# Mutating a nanobody against an Algoriphagus response regulator

Target, a response regulator from Algoriphagus (possibly a single domain of it): MGGFGRTLQEASILVAEDNYVNQILIQKFLKKWDVGRIVIVSDGEEALEKFKEEDFNLVLLDLQMPVLDGFEVARSIRSYQKGMKRKTPILALTATSLQEVKDQLIEIGFNDFIPKPFVPEILYEKLILHLSGKDHSEMSV

Starting binder, a 114-residue nanobody: DVQLQESGGGLVQAGGSLRLSCAASGSSIDDYFAGWWRQAPGKEREFVARIFDDDDTYLADSVKGRFTISIDSAENTLALQMNRLKPEDTAVYYCFANSRTKYWGQGTQVTVSS

The predicted pose of the binder on its target:
């Protein structure tokens, strides 16, 4: 029934991040937590390609990327046909304060955000939250 | 493409209620993250509410508990039910539909008198 979640070990996570250091950090954290499948891409066009090719349980999406930015990627995912992966959780990765982007993130359909620089405990908690299958209507730090 | 037209704005006393409607044509409103922004005189636009798939709703903190957003799929309309209105709710309310491109209505004025 609805609300059944997925463990990190069962999860497939797409990471779109153009900064190499941030890619390495995220990969190390996800591997430490035994995430089932990790796919890391460096720009928005690759993100959409991979998202179309595979089924992911969650997307970590940098707002600033070359080719297509994170807002454009999220919009594209949310414009899929009903029932075609368009509700996959998307968490924004951003150095910009939540106050400045929160309304836009909500309007486009991001489920949450992860501030940069990354704090592993925050990343872990939000991954667990959004893989849980529970309704979550609040975006917070 | 979708075209959006708001209606239902007007003058209402504080504590009153008003229902805004946004008629969509050209596409089904169900296919969008659709919702409402508002802009008070001299202020920047402010997010009010959005809905996706008839049941995935989000409301701004300032209107939670007072406003309800819904879609009527049969009429292809988006609605905003506004209860317990306050003078600070006075604004032009804009309907939007968001996909690859963001579409806007022309706006409808809501004025709440004290």
């Amino acid at each position: 029934m609805g609300g059944f979640g997925r463990t990190l070990q069962e999860a497939s996570i797409l990471v779109a991040e153009d900064n190499y250091v941030n890619q390495i950090l995220i990969q190390k954290f996800l591997k430490k937590w035994d995430v089932g499948r990790i796919v890391i891409v460096s720009d928005g066009e690759e993100a959409l390609e991979k998202f179309k090719e595979e089924d992911f349980n969650l997307v970590l999406l940098d707002l600033q990327m070359p080719v297509l930015d994170g807002f454009e990627v999220a919009r594209s995912i949310r414009s899929y046909q009903k029932g075609m992966k368009r509700k996959t959780p998307i968490l924004a990765l951003t150095a910009t304060s939540l106050q400045e982007v929160k309304d836009q993130l909500i309007e486009i359909g991001f489920n949450d955000f992860i501030p940069k620089p990354f704090v592993p405990e925050i990343l872990y908690e939000k991954l667990i939250l959004h893989l849980s299958g529970k309704d979550h209507s609040e975006m917070s730090v | 493409d979708v075209q959006l037209q708001e209606s239902g704005g007007g003058l209402v006393q504080a504590g009153g209620s008003l229902r805004l409607s946004c008629a969509a044509s050209g596409s089904s409103i169900d296919d969008y993250f659709a919702g409402w922004w508002r802009q008070a005189p001299g202020k920047e636009r402010e997010f009010v509410a959005r809905i996706f798939d008839d049941d995935d709703t989000y409301l701004a903190d300032s209107v939670k508990g007072r406003f309800t957003i819904s879609i009527d799929s049969a009429e292809n309309t988006l609605a905003l039910q506004m209860n317990r209105l306050k003078p600070e709710d006075t604004a032009v309310y804009y309907c939007f539909a968001n996909s690859r491109t963001k579409y806007w209505g022309q706006g409808t004025q809501v004025t709440v008198s004290s």

The site takes in two helical stretches of the target, Arg75 to Ser79 and Lys102 to Ile108. Loop residues complete it: Tyr80 to Lys82, Arg86, Lys87, Gly109 to Asn111, and His136 to Met139. Numbering is sequential along each chain and follows no antibody scheme.

All structures and binding outcomes here come from computed models of the complex, and none is measured. Each candidate carries one mutation in the binder and is compared with the reference, the best design up to that point. The first reference is the starting nanobody, which the models cannot place on the target with confidence.

Candidate 1. K102N, in CDR3, seems in the prediction to bind less strongly than the reference. The mutation trades a long, positive side chain for a short, neutral amide. Neither version has a reliable pose, so no particular contact accounts for the difference.

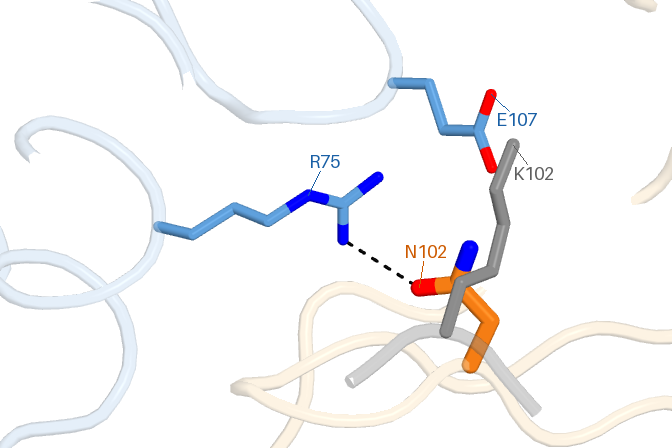
K102N near target Arg75 and Glu107, with the old side chain in gray, the new one in orange and target residues in blue. Only one of the repeated predictions is pictured each time, with dashes for its possible hydrogen bonds; the text counts only contacts that most of the models share.

Candidate 2. R100S, also in CDR3, likely makes a looser binder, as modelled. Serine has neither the charge nor the reach of arginine. The placement is uncertain before and after, which leaves the cause open.

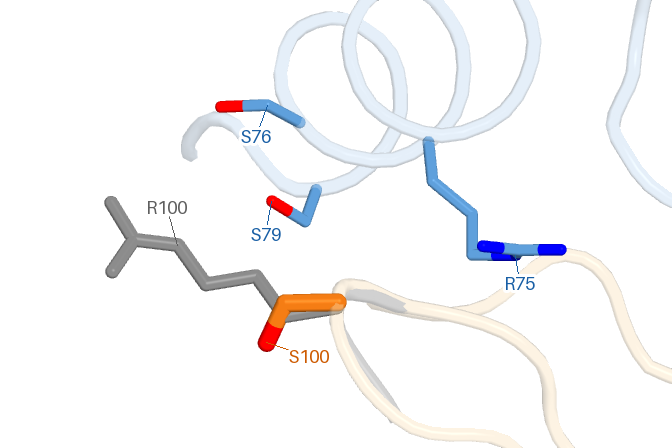
R100S with target Arg75, Ser76 and Ser79.

Candidate 3. Relative to the reference, N98V is predicted to bind worse. This CDR3 position exchanges an amide that can make hydrogen bonds for a branched hydrocarbon that cannot. Without a trustworthy complex, that chemistry cannot be tied to the result.

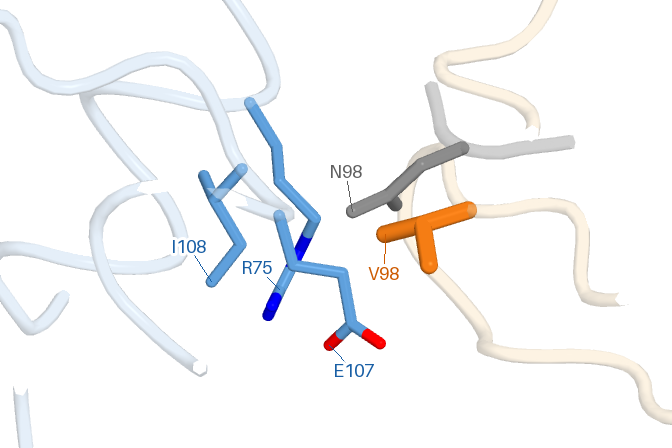
N98V with target Arg75, Glu107 and Ile108.

Candidate 4. The F96K variant appears to bind less strongly in the models. A flexible, charged chain replaces an aromatic ring at the base of CDR3. The binder still has no settled position, and the starting sequence remains the reference.

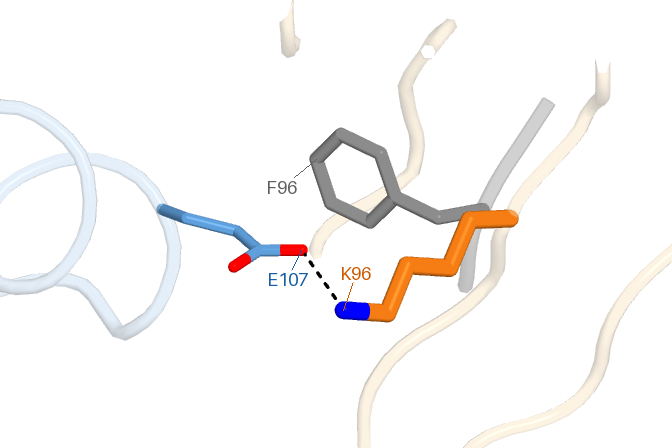
F96K with target Glu107.

Candidate 5. Y58W, in CDR2, is expected to make a tighter binder. With Tyr58 there is no dependable pose. With Trp58 one emerges, and the indole lies against target Ile106, Ser137, Glu138 and Met139. The larger ring system plausibly covers the nonpolar Ile106 and Met139 well enough to anchor the nanobody. Y58W is carried forward as the new reference.

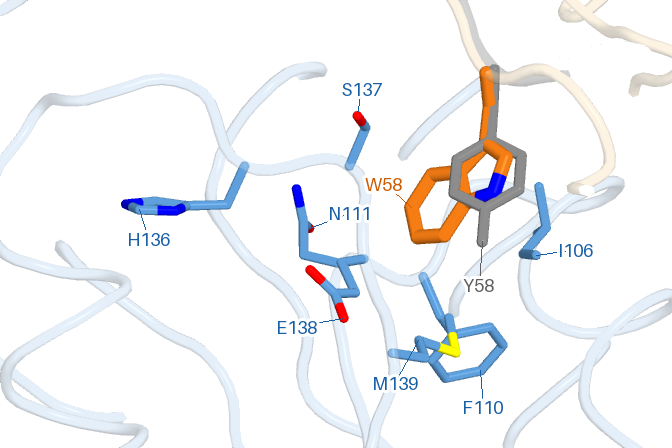
Y58W with target Ile106, Phe110, Asn111 and His136 to Met139.

Candidate 6. Compared with this reference, D53S is predicted to bind far worse. In CDR2, Asp53 rests against target Lys82 and forms a salt bridge with target Arg86. Serine has no charge to offer this basic loop, and the model no longer places the binder reliably. The salt bridge may be needed to hold the pose.

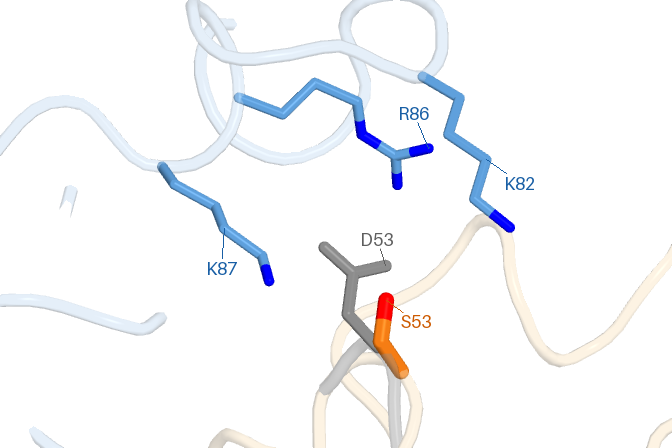
D53S with target Lys82, Arg86 and Lys87.

Candidate 7. The D53L variant seems, by prediction, to bind much less strongly than the reference. Leucine is close to aspartate in shape but cannot pair with target Arg86, and the pose again becomes uncertain. Since a small polar residue and a larger nonpolar one both fare badly, the missing negative charge is the likely cause.

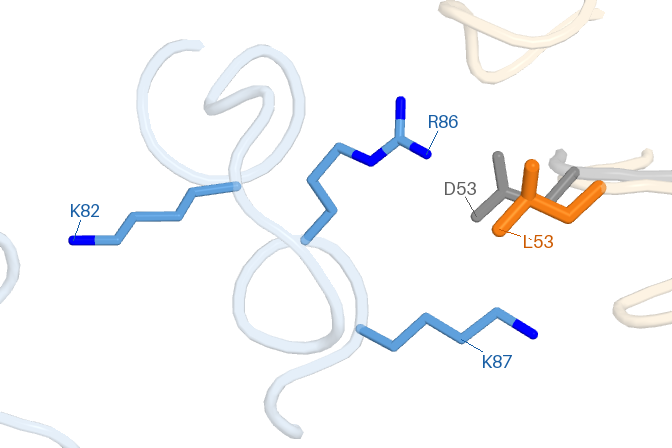
D53L with target Lys82, Arg86 and Lys87.

Candidate 8. F96H likely gives a much looser binder in the models. Phe96 in the reference packs against target Glu107, whereas the histidine variant has no well-defined placement. Histidine is aromatic too, but its smaller, more polar ring may be a poor cover for the hydrocarbon part of the glutamate side chain.

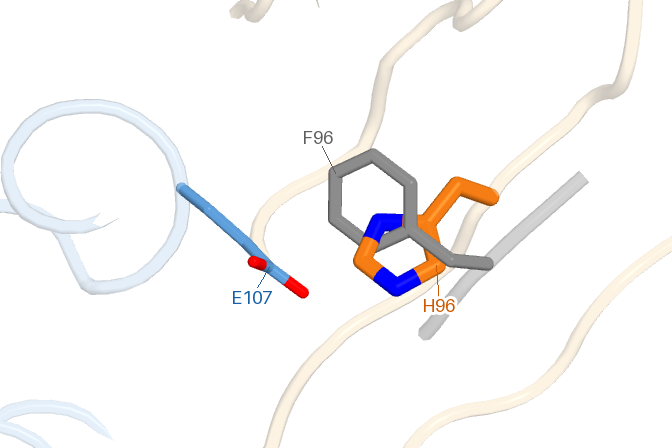
F96H with target Glu107.

Candidate 9. Relative to the reference, T57D is predicted to bind about the same. Thr57 in CDR2 only grazes target Ser137, and Asp57 does likewise. The added charge finds no partner, which suggests that this position lies at the margin of the interface. Thr57 stays.

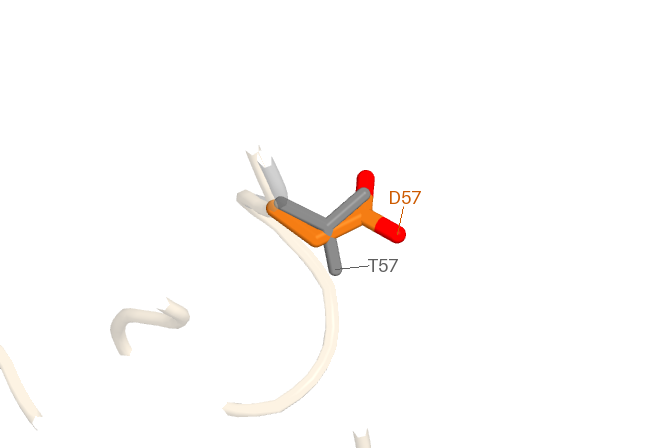
T57D, with no target residue close enough to be drawn.

Candidate 10. The F33L variant, altered in CDR1, appears in the models to bind more strongly. Phe33 packs against target Arg78, Ile108 and Gly109, while Leu33 only brushes Glu107, Ile108 and Gly109.

Contacts also shift elsewhere. The salt bridge to target Lys87 passes from binder Asp55 to Asp56. Binder Asn98 gains a hydrogen bond to the backbone of target Glu107, and binder Trp37 loses its hydrogen bond to that residue. Because leucine itself touches less, the benefit may come from giving the neighbouring loops room to settle. F33L joins Y58W in the reference.

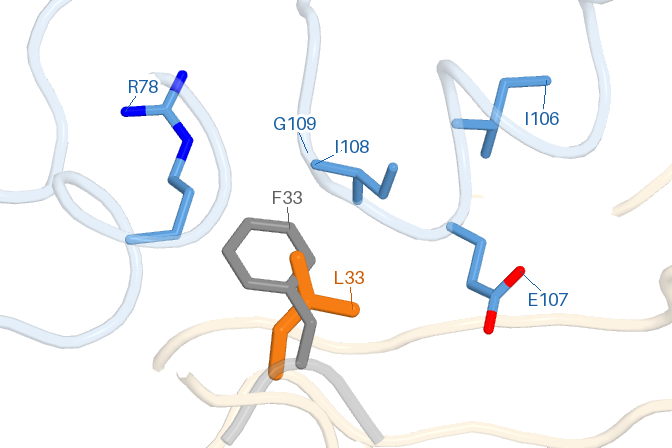
F33L with target Arg78 and Ile106 to Gly109.

Candidate 11. W58Y, which restores the original residue, is expected to loosen binding. Tyr58 meets the same four target residues as tryptophan and adds a hydrogen bond to the Met139 backbone. Near target Glu138, binder Lys64 gains a salt bridge, while binder Asp61 brings a like charge close. That repulsion may contribute, but tryptophan is now favored in two backgrounds, suggesting that its broad surface is worth more than the extra polar contacts.

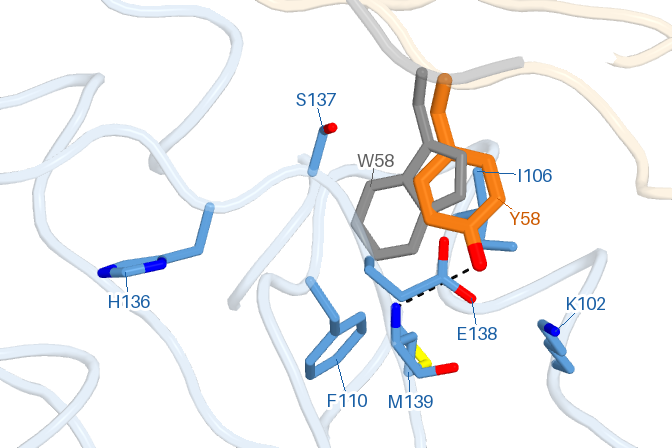
W58Y with target Lys102, Ile106, Phe110 and His136 to Met139.

Candidate 12. Against the reference, F96L is predicted to bind far worse. Phe96 still lies on target Glu107, and with leucine in its place the pose is no longer dependable. Hydrophobicity alone seems insufficient, perhaps because a branched chain lacks the flat face of the ring.

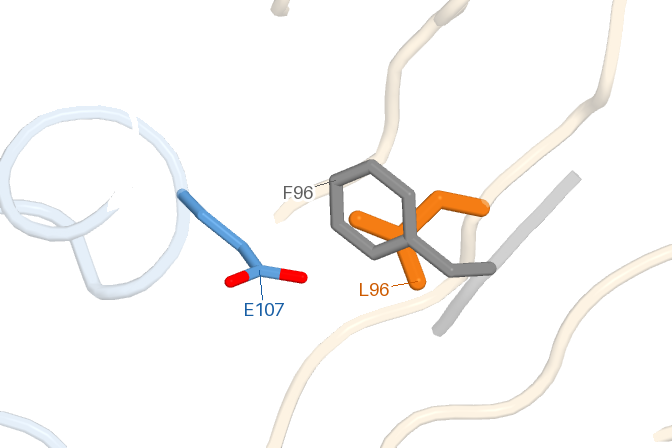
F96L with target Glu107.

Candidate 13. The L33Y variant seems to bind much less strongly, as computed. Leu33 makes light contact with target Glu107 to Gly109, and tyrosine leaves the binder without a reliable placement. The predicted order of leucine, phenylalanine, then tyrosine fits a confined space in which a ring is tolerated but an added hydroxyl is not.

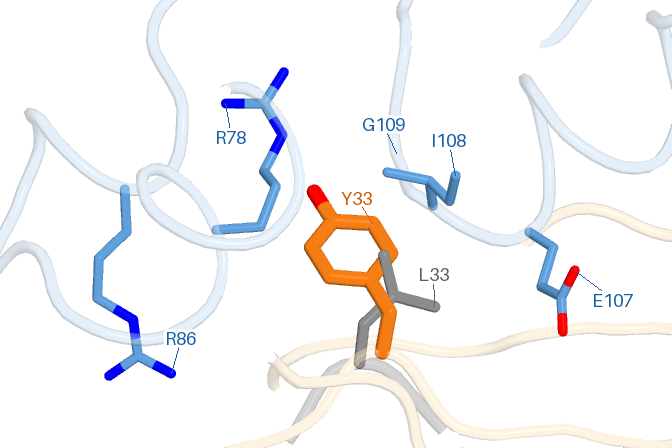
L33Y with target Arg78, Arg86 and Glu107 to Gly109.

Candidate 14. F96N is expected to make a far looser binder. The short amide replaces the ring that covers target Glu107, and confidence in the pose is lost. Asparagine could in principle donate a hydrogen bond to the glutamate, but this apparently cannot substitute for the packing.

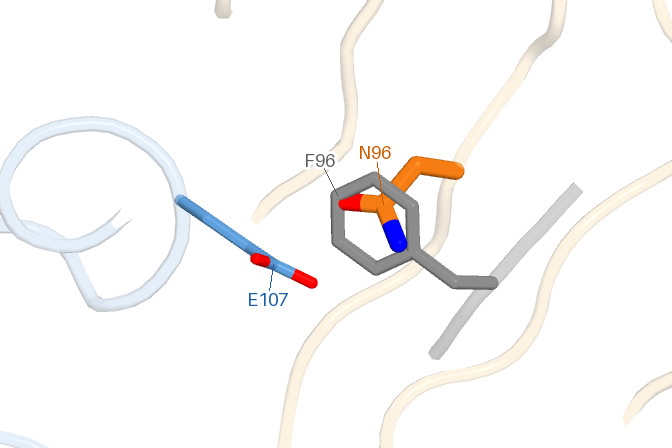
F96N with target Glu107.

Candidate 15. Relative to the reference, D53E probably binds the same, according to the models. Glu53 keeps the salt bridge with target Arg86 and the contact with Lys82, and its longer chain also packs against Arg86 and Lys87. Set beside serine and leucine, this suggests that charge matters here more than exact length. Asp53 is retained.

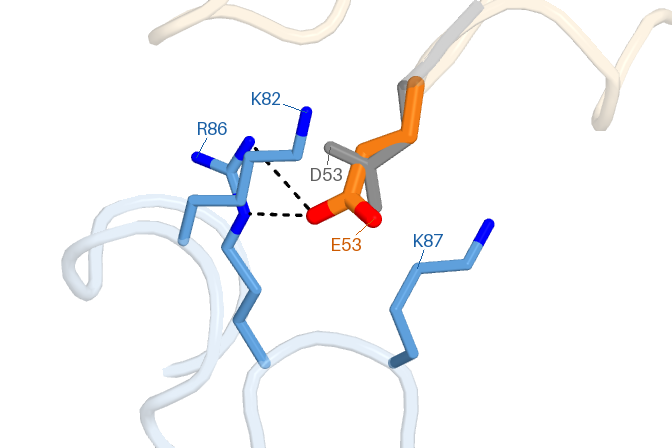
D53E with target Lys82, Arg86 and Lys87.

Candidate 16. The F96Y variant is predicted to bind about as strongly as the reference. Tyr96 preserves the packing on target Glu107 and adds a hydrogen bond to its backbone, with no clear net gain. Of the replacements tried here, only tyrosine keeps a six-membered aromatic ring and only tyrosine is tolerated, which points to the ring as the key feature. Phe96 stays.

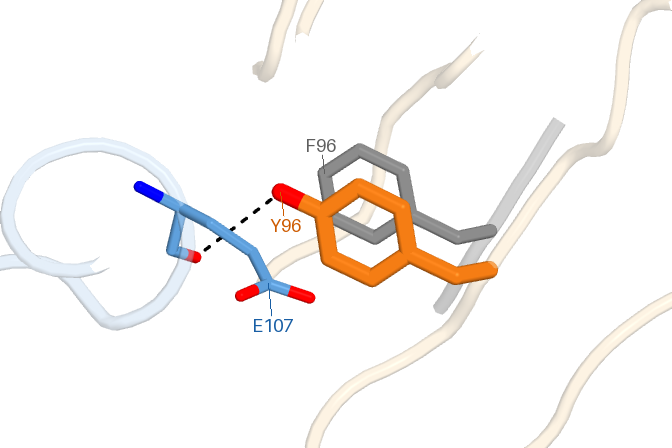
F96Y with target Glu107.

Candidate 17. D56Q, in CDR2, likely makes a much looser binder, as modelled. Asp56 forms a salt bridge with target Lys87, and with neutral glutamine the complex has no reliable arrangement. The basic loop appears to need a second acidic partner, although this one substitution cannot separate charge from length.

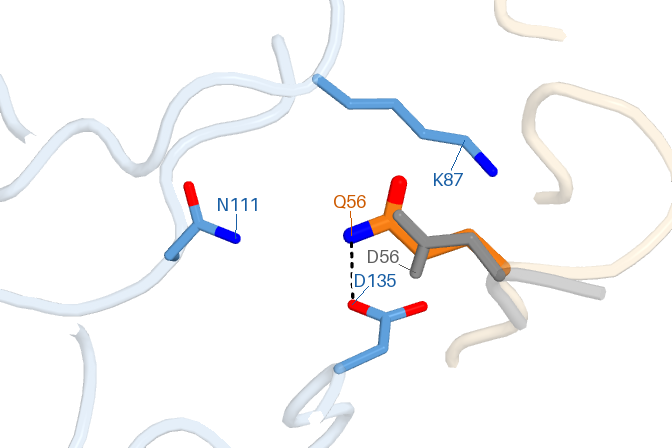
D56Q with target Lys87, Asn111 and Asp135.

Candidate 18. Relative to the reference, D31Q in CDR1 is predicted to bind better. Asp31 makes only marginal contact with target Arg86, whereas Gln31 hydrogen-bonds to it through the binder's backbone. The side chain's effect is therefore probably indirect, perhaps a small shift of CDR1. Losing an acid near the basic loop is acceptable here, plausibly because Asp31 forms no salt bridge. D31Q is kept.

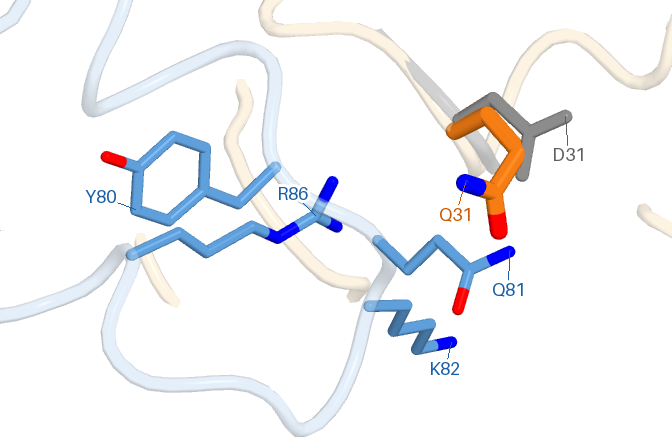
D31Q with target Tyr80, Gln81, Lys82 and Arg86.

The best design overall combines D31Q, F33L and Y58W. It is predicted to bind far better than the starting nanobody, though its modelled interface is only moderately confident.

Final sequence: DVQLQESGGGLVQAGGSLRLSCAASGSSIDQYLAGWWRQAPGKEREFVARIFDDDDTWLADSVKGRFTISIDSAENTLALQMNRLKPEDTAVYYCFANSRTKYWGQGTQVTVSS

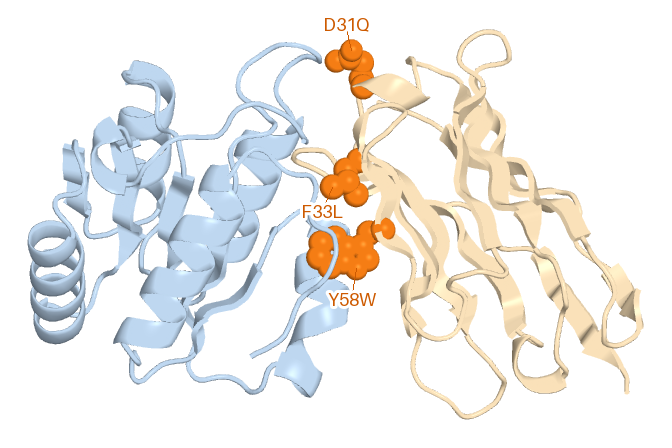
The final complex, with the target in pale blue, the binder in pale orange and the side chains that differ from the start as orange spheres.

At the target's basic loop, the predictions favor two acids from CDR2: aspartate or glutamate at binder position 53 for Arg86, and aspartate at 56 for Lys87. In the final model, binder Phe52 packs against target Arg78, Arg86 and Lys87, and the backbones of binder Asp30 and Gln31 hydrogen-bond to Arg86. Glutamine is preferred to aspartate at 31.

Around target Glu107, the predictions favor phenylalanine or tyrosine at binder position 96 and a compact leucine at 33. Binder Trp37 and Phe47 also pack on this helix, with Trp37 again hydrogen-bonded to Glu107, while binder Arg50 bonds to the Ile106 backbone. Binder Asn98 bonds to target Arg75 and the Glu107 backbone, and binder Lys102 forms a salt bridge with Glu107 despite lying near the like charge of Arg75. On the patch formed by target Ile106 and Ser137 to Met139, the models prefer tryptophan to tyrosine at binder position 58, while neighbouring position 57 accepts threonine or aspartate.

The predictions argue against neutral residues at binder positions 53 and 56, tyrosine at 33, and anything lacking a six-membered aromatic ring at 96. They also lean toward keeping binder Asn98, Arg100 and Lys102, on weaker evidence, since those positions are varied only in designs without a reliable pose.